# Variants of a minibinder against a DarT domain-containing protein

The target was a DarT domain-containing protein from Alphaproteobacteria.

Target sequence: MARHWLVFRLPAGAVVGLSAAFIDAHIQRWVGNLDSRFFPHRRLWPDLLFHHAPLENAVRIINSGQLLSRNASNGLRGRDVAAGGVIDNRDRAHNFVRLYFRPRTPTQFNIEGIRRPADCRYENGHAPVLVMFVLDARSILSMPNVRFSNINMQLNAARDGDDEAFFNELDFAKIYHEGAYTDASIKDHRCAEVLCPSPLPLAQHLRGIICRSEAERETLAYQAGVAIAPYRDRVFASDDLKVFDKNFPFANRVSASNEGVSFTLNPRYDGQNIQVQVRITRPDGQVVFEITYPDMPALTNTGGSWITRTPLADGSYIVSLTIDGHLAYQAAHYVGEVLF

Starting binder sequence: SAEELLQVLSDVDNQRAFKRFARRKGIRFKLNFSRTALAERIFLDAEDRRGRRIVLRYDYESDDDDGSGNDRIDIELSGDEAFLDDLLDDFAND

Predicted starting complex, target first:
């Protein structure tokens, strides 16, 4: 790749991360600048970095204890995909673990939630259950060989750098901007990135794992199995950081009893009805009960729960919900008296 | 300000809280919100019991995937700015 010929840099292996004093000054500045009456949650963002992942990828991250770059995850070594051409910024970014300075980037907005085809930016491009990994900015920004982009790396105008001077060129007023775009360039800046060497271990850097709801927290824990144990006390269903758009349907709460399954749902932003399937199996896979509601509102008239009434003997079950044909919930439930 | 009102109305949770607040205060309003991969639209027409009124229109359109260079933003706020200030202050303290 001819790019190293145009930029003669010092030999590899000695690029020092940002100093602790520089990082602290940045955080203190932006905590102060982001204090607003309608978006006070933003004052928590400068201390953090964000990585959103579809449920399946989140489970892989938990199982491995690390984040991987796209290329490392795909095993794309030794391929010559740029024969006769120039590798663009997008291809270079695939060699890094990509983190954002804020949640709810345009890239997240385009995929978050269960979407119908008309709501997808790209064909089948959505993440029905999305998980947010919240990472420590101080520990990551001080690492060697970390780079920063000023805007979305997919854009031709994107620039990246690795020192304090370049970090100061980033437009954090636009990066941390909240609400409707009052300047079109804000969209590109919200996608500014921290580019980390792969792999990035969770043990040193993870501050928390955030789900949209208690139901989604249960689904993540169920699918991760025993691997969730080191992280269990750091998996949250919390609005404190405002990490999700929540414009599309998801399971909010799910419980099981001898009367059946009760659940609450988050609606689509436009209130349209949804298809919901409830499936109850024993741990061995035997289907105990299954029903499809082909066209139901997400919310009840009273604000209470929906209930699928089916008598359940005491014992263990797996409860699954699908919304519009996509998995929205899956977790283990014990039905019966809890003894201490 | 128009920007603050847009900040409130563009967030789903704040939007719901605003609707409940406005109903409790006897404010008549019409609010339309849509957000797709390529477009975002917000319209608010609100009037208090004293006949003070504001109309906000926000229109964002993206024409492709090549970034924000060709995107269009139209923001129009009209009406009683004192009402807007009171509305936002009262909502913030609710």
């Amino acid at each position: 790749m001819a790019r190293h010929w145009l930029v003669f840099r010092l030999p590899a292996g000695a690029v020092v991360g940002l100093s602790a004093a520089f990082i602290d000054a940045h955080i203190q500045r932006w905590v102060g600048n982001l204090d607003s009456r309608f978006f006070p949650h933003r004052r928590l963002w400068p201390d953090l970095l964000f990585h959103h992942a579809p449920l399946e990828n989140a489970v892989r991250i938990i199982n491995s204890g690390q984040l991987l770059s796209r290329n490392a995850s795909n095993g794309l070594r030794g391929r010559d995909v740029a024969a006769g051409g120039v590798i663009d910024n997008r291809d270079r970014a695939h060699n890094f673990v990509r983190l954002y300075f804020r949640p709810r980037t345009p890239t997240q907005f385009n995929i978050e939630g269960i979407r119908r085809p008309a709501d997808c930016r790209y064909e089948n491009g959505h993440a029905p259950v999305l998980v947010m990994f919240v990472l420590d900015a101080r520990s990551i920004l001080s690492m060697p060989n970390v780079r920063f982009s000023n805007i979305n790396m997919q854009l031709n105008a994107a620039r990246d750098g690795d020192d304090e001077a370049f970090f100061n060129e980033l437009d954090f007023a636009k990066i941390y901007h909240e609400g409707a775009y009052t300047d079109a360039s804000i969209k590109d800046h919200r996608c500014a990135e921290v580019l980390c060497p792969s792999p990035l271990p969770l043990a040193q850097h993870l501050r928390g794992i955030i789900c949209r709801s208690e139901a989604e927290r249960e689904t993540l824990a169920y699918q991760a199995g025993v691997a969730i144990a080191p992280y269990r006390d750091r998996v949250f269903a919390s609005d404190d950081l405002k990490v999700f758009d929540k414009n599309f349907p998801f399971a909010n709460r799910v419980s099981a009893s001898n009367e059946g399954v009760s659940f609450t749902l988050n609606p689509r932003y436009d209130g349209q009805n949804i298809q919901v399937q409830v499936r109850i199996t024993r741990p061995d896979g035997q289907v105990v009960f299954e029903i499809t509601y082909p066209d139901m509102p997400a919310l009840t008239n009273t604000g209470g729960s929906w209930i699928t009434r089916t008598p359940l003997a005491d014992g263990s079950y797996i409860v699954s919900l699908t919304i519009d044909g996509h998995l929205a919930y899956q977790a283990a439930h014990y039905v019966g008296e809890v003894l201490f | 300000s128009a920007e603050e009102l847009l900040q409130v109305l563009s967030d789903v949770d704040n939007q719901r809280a605003f609707k409940r607040f406005a109903r409790r205060k006897g404010i008549r309003f019409k609010l339309n919100f849509s957000r797709t991969a390529l477009a975002e639209r917000i319209f608010l027409d609100a009037e208090d019991r004293r006949g003070r009124r504001i109309v906000l229109r926000y229109d964002y359109e993206s024409d492709d995937d090549d970034g924000s260079g060709n995107d269009r933003i139209d923001i129009e706020l009209s009406g009683d700015e004192a009402f807007l200030d009171d509305l936002l202050d009262d909502f913030a303290n609710d």

All structures and effects on binding below are a prediction model's estimates, presumably reasonable but not measured.

## The first and third helices

The first mutant carried Glu3Leu in the binder's first helix, where the glutamate rested against target Thr182. It came out level in the prediction with the starting design, which remained the reference, the best design so far and the basis for the next mutant. Leucine kept the Thr182 contact, suggesting that this packing did not need a charge.

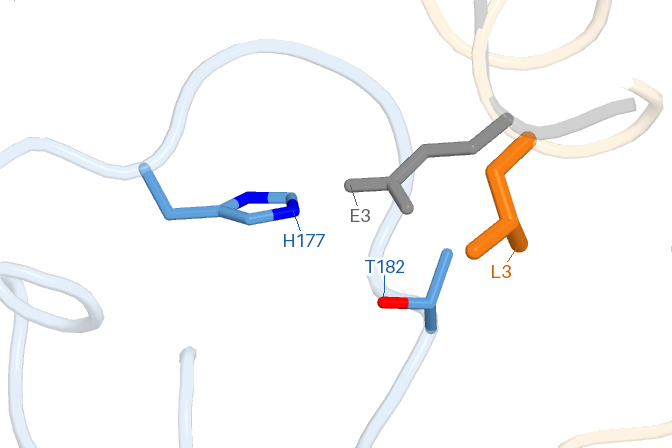
Glu3Leu near target His177 and Thr182, with the old side chain in gray, the new one in orange and target residues in blue. Dashes in these pictures mark polar contacts in a single prediction; the text follows the consensus of the predictions, so the two can differ.

Asp89Asn removed a charge from the third helix, where the aspartate formed a salt bridge with target Arg37. Predicted affinity was essentially unchanged, and Asp89 stayed. Asparagine hydrogen-bonded to the same arginine, so a neutral polar partner appeared sufficient.

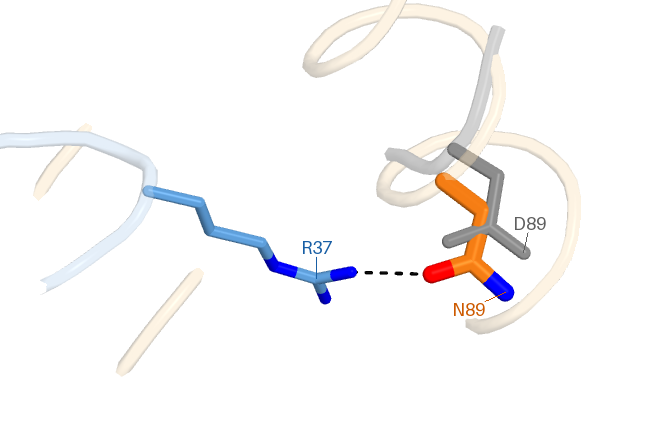
Asp89Asn beside target Arg37.

Leu6His replaced a first-helix leucine that lay against target Ala180. This mutant fell far behind in the prediction and was discarded. It could not be placed reliably on the target, leaving no contacts to interpret. Possibly the rigid, polar ring fitted poorly so close to Ala180.

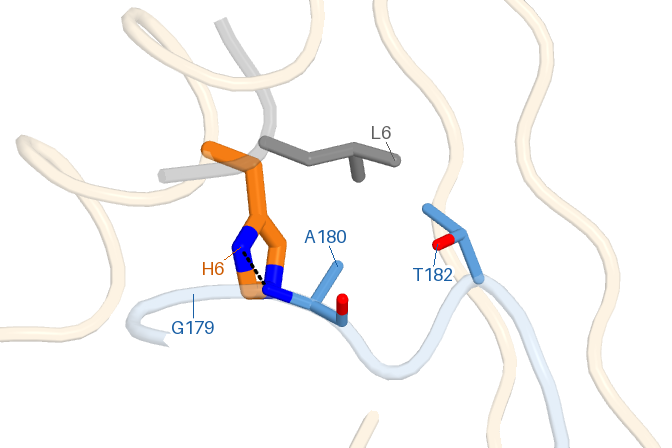
Leu6His with target Gly179, Ala180 and Thr182.

## The strands facing target residues 180 to 184

Ile75Val shortened a side chain on the binder's fourth strand that touched target Thr182. The mutant performed like the reference in silico and was not retained. Valine made no persistent contact with the target, implying that the original one contributed little.

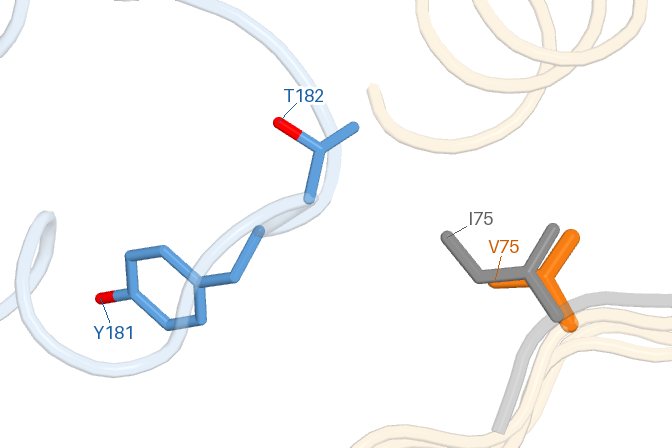
Ile75Val near target Tyr181 and Thr182.

On the third strand, Tyr58Thr removed a tyrosine that leaned on target Ala180 and hydrogen-bonded to the backbone of target Tyr181. The mutation was expected to reduce affinity, so Tyr58 was kept. Threonine held neither contact, the binder shifted, and its Glu4 lost hold of target Arg37 and Phe38. Threonine also has a hydroxyl, but was probably too short to bring it to the target backbone.

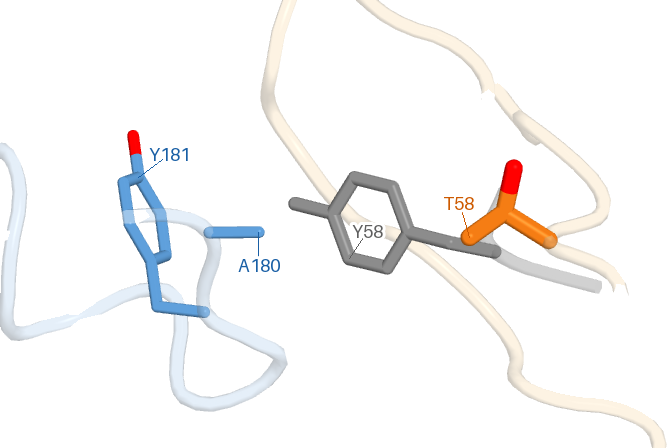
Tyr58Thr opposite target Ala180 and Tyr181.

Ile73Leu altered a fourth-strand residue that lay across target Tyr181, Thr182, Asp183 and Ala184. It underperformed in silico and was dropped. Leucine lost the Tyr181 contact, and binder Ser68 lost a hydrogen bond to target Asp188. Since the two side chains are isomers, the position of the branch presumably mattered to the fit.

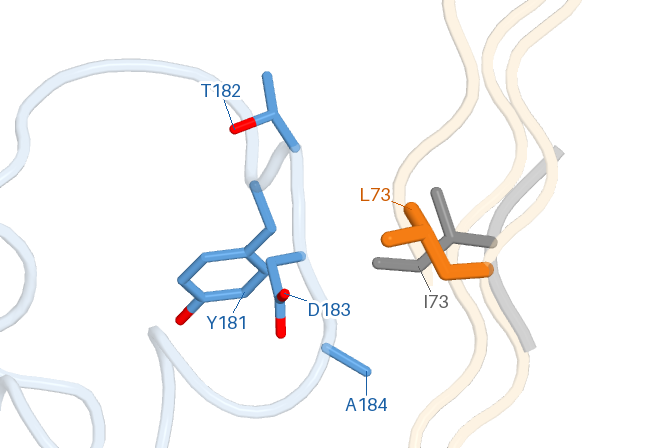
Ile73Leu against target Tyr181, Thr182, Asp183 and Ala184.

Ile75Met put a longer, flexible side chain in place of the isoleucine touching target Thr182. The prediction was a tie, and the reference stood. Like valine, methionine found no lasting contact. Elsewhere, new hydrogen bonds appeared while the salt bridge from binder Asp11 to target Lys242 disappeared, with no evident net effect.

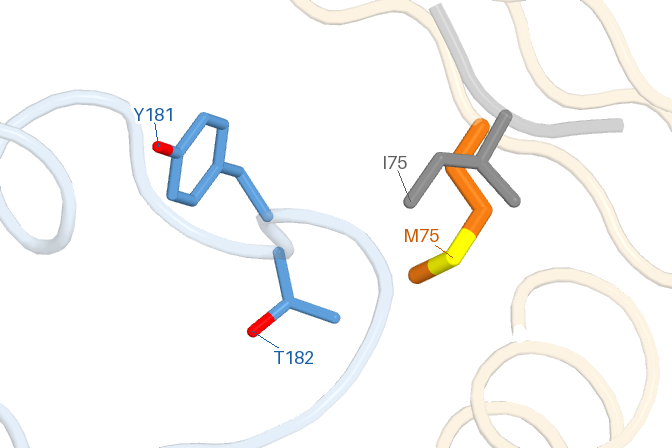
Ile75Met near target Tyr181 and Thr182.

## The loop near target Arg121

Leu38Met changed a binder loop residue that only grazed target Arg121. Expected affinity stayed about the same, and leucine was retained. Methionine brushed the arginine just as lightly, which probably explained the indifference.

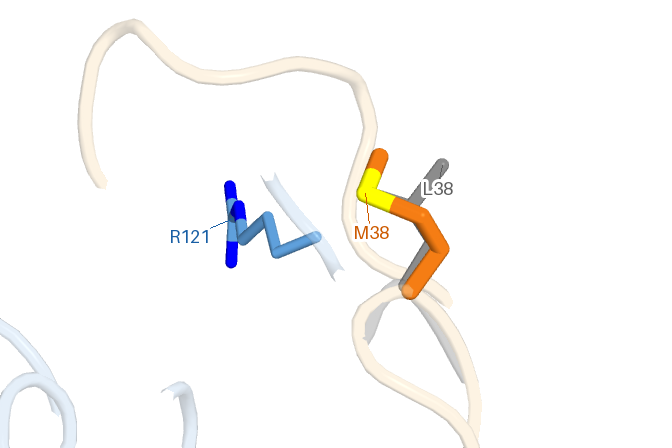
Leu38Met beside target Arg121.

## The first and second helices

Asp13Glu lengthened an acidic side chain in the binder's second helix. The aspartate formed a salt bridge with target Lys242 and sat near the like charge of target Asp239. The mutant came out far ahead in the prediction and became the reference. Glutamate kept the Lys242 bridge and also reached target Lys246, pairing with its charge and packing against it. Asp239 was still close, so the gain more likely came from the reach of the extra methylene group than from relief of repulsion.

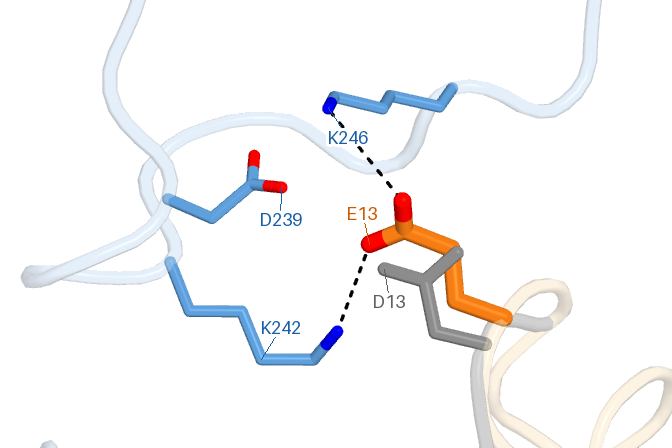
Asp13Glu among target Asp239, Lys242 and Lys246.

With Glu13 in place, Leu6Ala trimmed the first-helix leucine that contacted target Ala180. It outperformed the reference in silico and was carried forward. Alanine hardly touched Ala180, but binder Gln7 now packed against and hydrogen-bonded to target His177, and binder Ser10 regained a contact with target Gly179 that had been lost with Asp13Glu. A small side chain may have let the helix settle against this target loop, a reading consistent with the poor result for histidine.

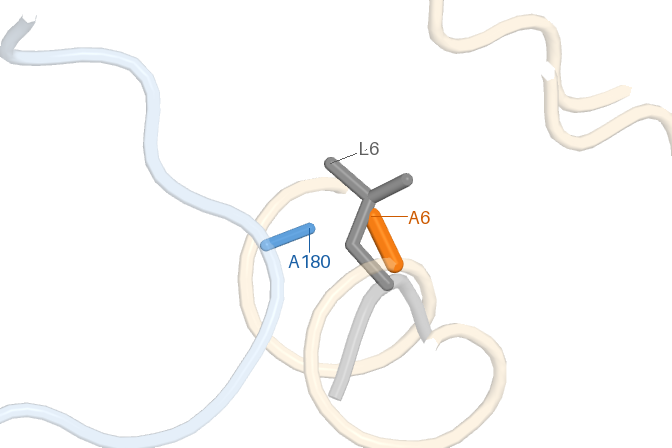
Leu6Ala facing target Ala180.

## The first strand

Thr36Lys placed a long, positive side chain on the binder's first strand, where threonine made only glancing contact with target Phe109. The mutant came out behind the Leu6Ala+Asp13Glu reference in the prediction and was set aside. Lysine lay against target Tyr269, while binder Glu4 lost its contacts with target Arg37 and Phe38. The binder may have been seated differently, although the contacts did not establish a cause.

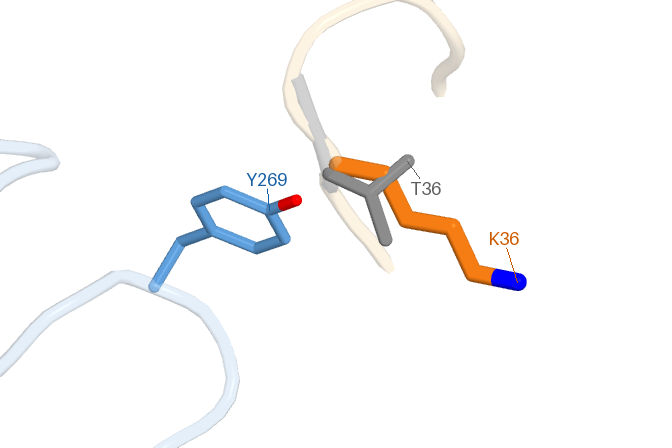
Thr36Lys near target Tyr269, with the old binder superimposed on the new pose.

## The helices facing target Arg37 and Phe38

Glu4Tyr replaced the first-helix glutamate that paired with target Arg37 and rested on target Phe38. Modelled affinity was about equal to that of the reference, which was kept. Tyrosine preserved the packing but not the salt bridge, and binder Glu13 lost its bridge to target Lys246. New contacts between binder Asn14 and target Phe38 may have compensated.

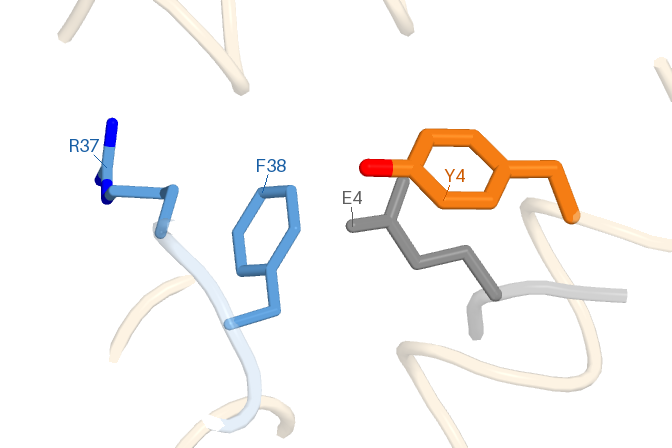
Glu4Tyr with target Arg37 and Phe38.

In the third helix, Phe91Asp exchanged an aromatic ring packed against target Phe38 for a small acid. A large reduction in affinity was predicted, and the mutation was rejected. Aspartate lost Phe38 and scarcely reached target Arg37, forming no salt bridge. Binder Glu4 also lost its contacts, and binder Gln7 its hydrogen bond to target His177. The ring probably supplied hydrophobic packing that helped seat both helices.

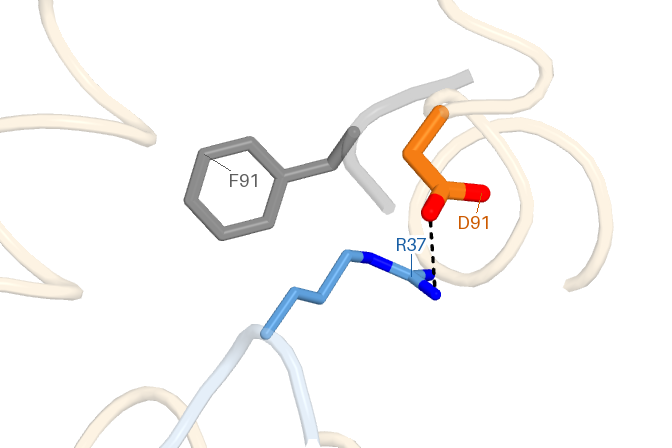
Phe91Asp near target Arg37, with the old binder overlaid on the new pose.

## The fourth strand at target Thr182

Ile75Phe introduced an aromatic ring where the binder's isoleucine met target Thr182. The mutant neither outperformed nor underperformed in silico, and isoleucine remained. Phenylalanine kept the contact, and binder Arg35 gained a salt bridge with target Asp245, without apparent benefit. Together with valine and methionine, this suggested a position tolerant of hydrophobic side chains of varied size.

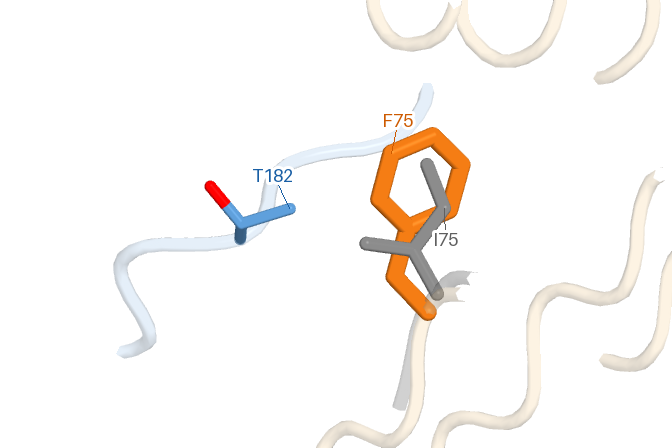
Ile75Phe against target Thr182.

## The interface as a whole

The best design was Leu6Ala+Asp13Glu, which came out far ahead of the start in the prediction.

Final binder sequence: SAEELAQVLSDVENQRAFKRFARRKGIRFKLNFSRTALAERIFLDAEDRRGRRIVLRYDYESDDDDGSGNDRIDIELSGDEAFLDDLLDDFAND

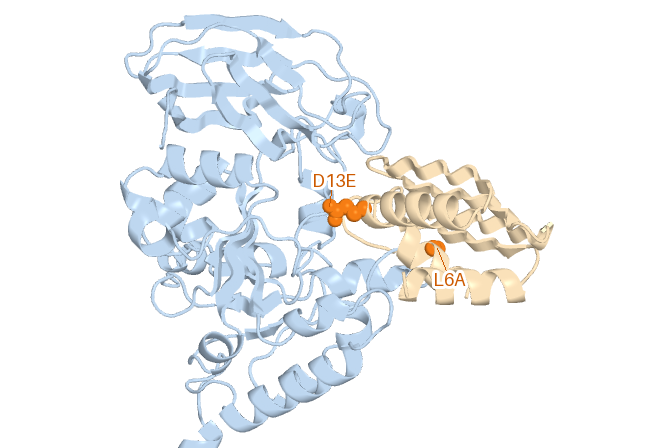
The final complex, with the target in pale blue, the binder in pale orange and the side chains of Leu6Ala+Asp13Glu as orange spheres.

The predictions favored a glutamate at binder position 13, long enough to reach target Lys242 and Lys246, and a small residue at position 6, opposite target Ala180. They also favored keeping three binder residues: Tyr58, hydrogen-bonded to the backbone of target Tyr181; the β-branched Ile73, against target Tyr181, Thr182 and Ala184; and the aromatic Phe91, against target Phe38.

Binder positions 3, 4, 38, 75 and 89 tolerated the substitutions tried, but gained nothing from them. The mutations to avoid, according to the predictions, were above all histidine at 6 and aspartate at 91, followed by threonine at 58, leucine at 73 and lysine at 36.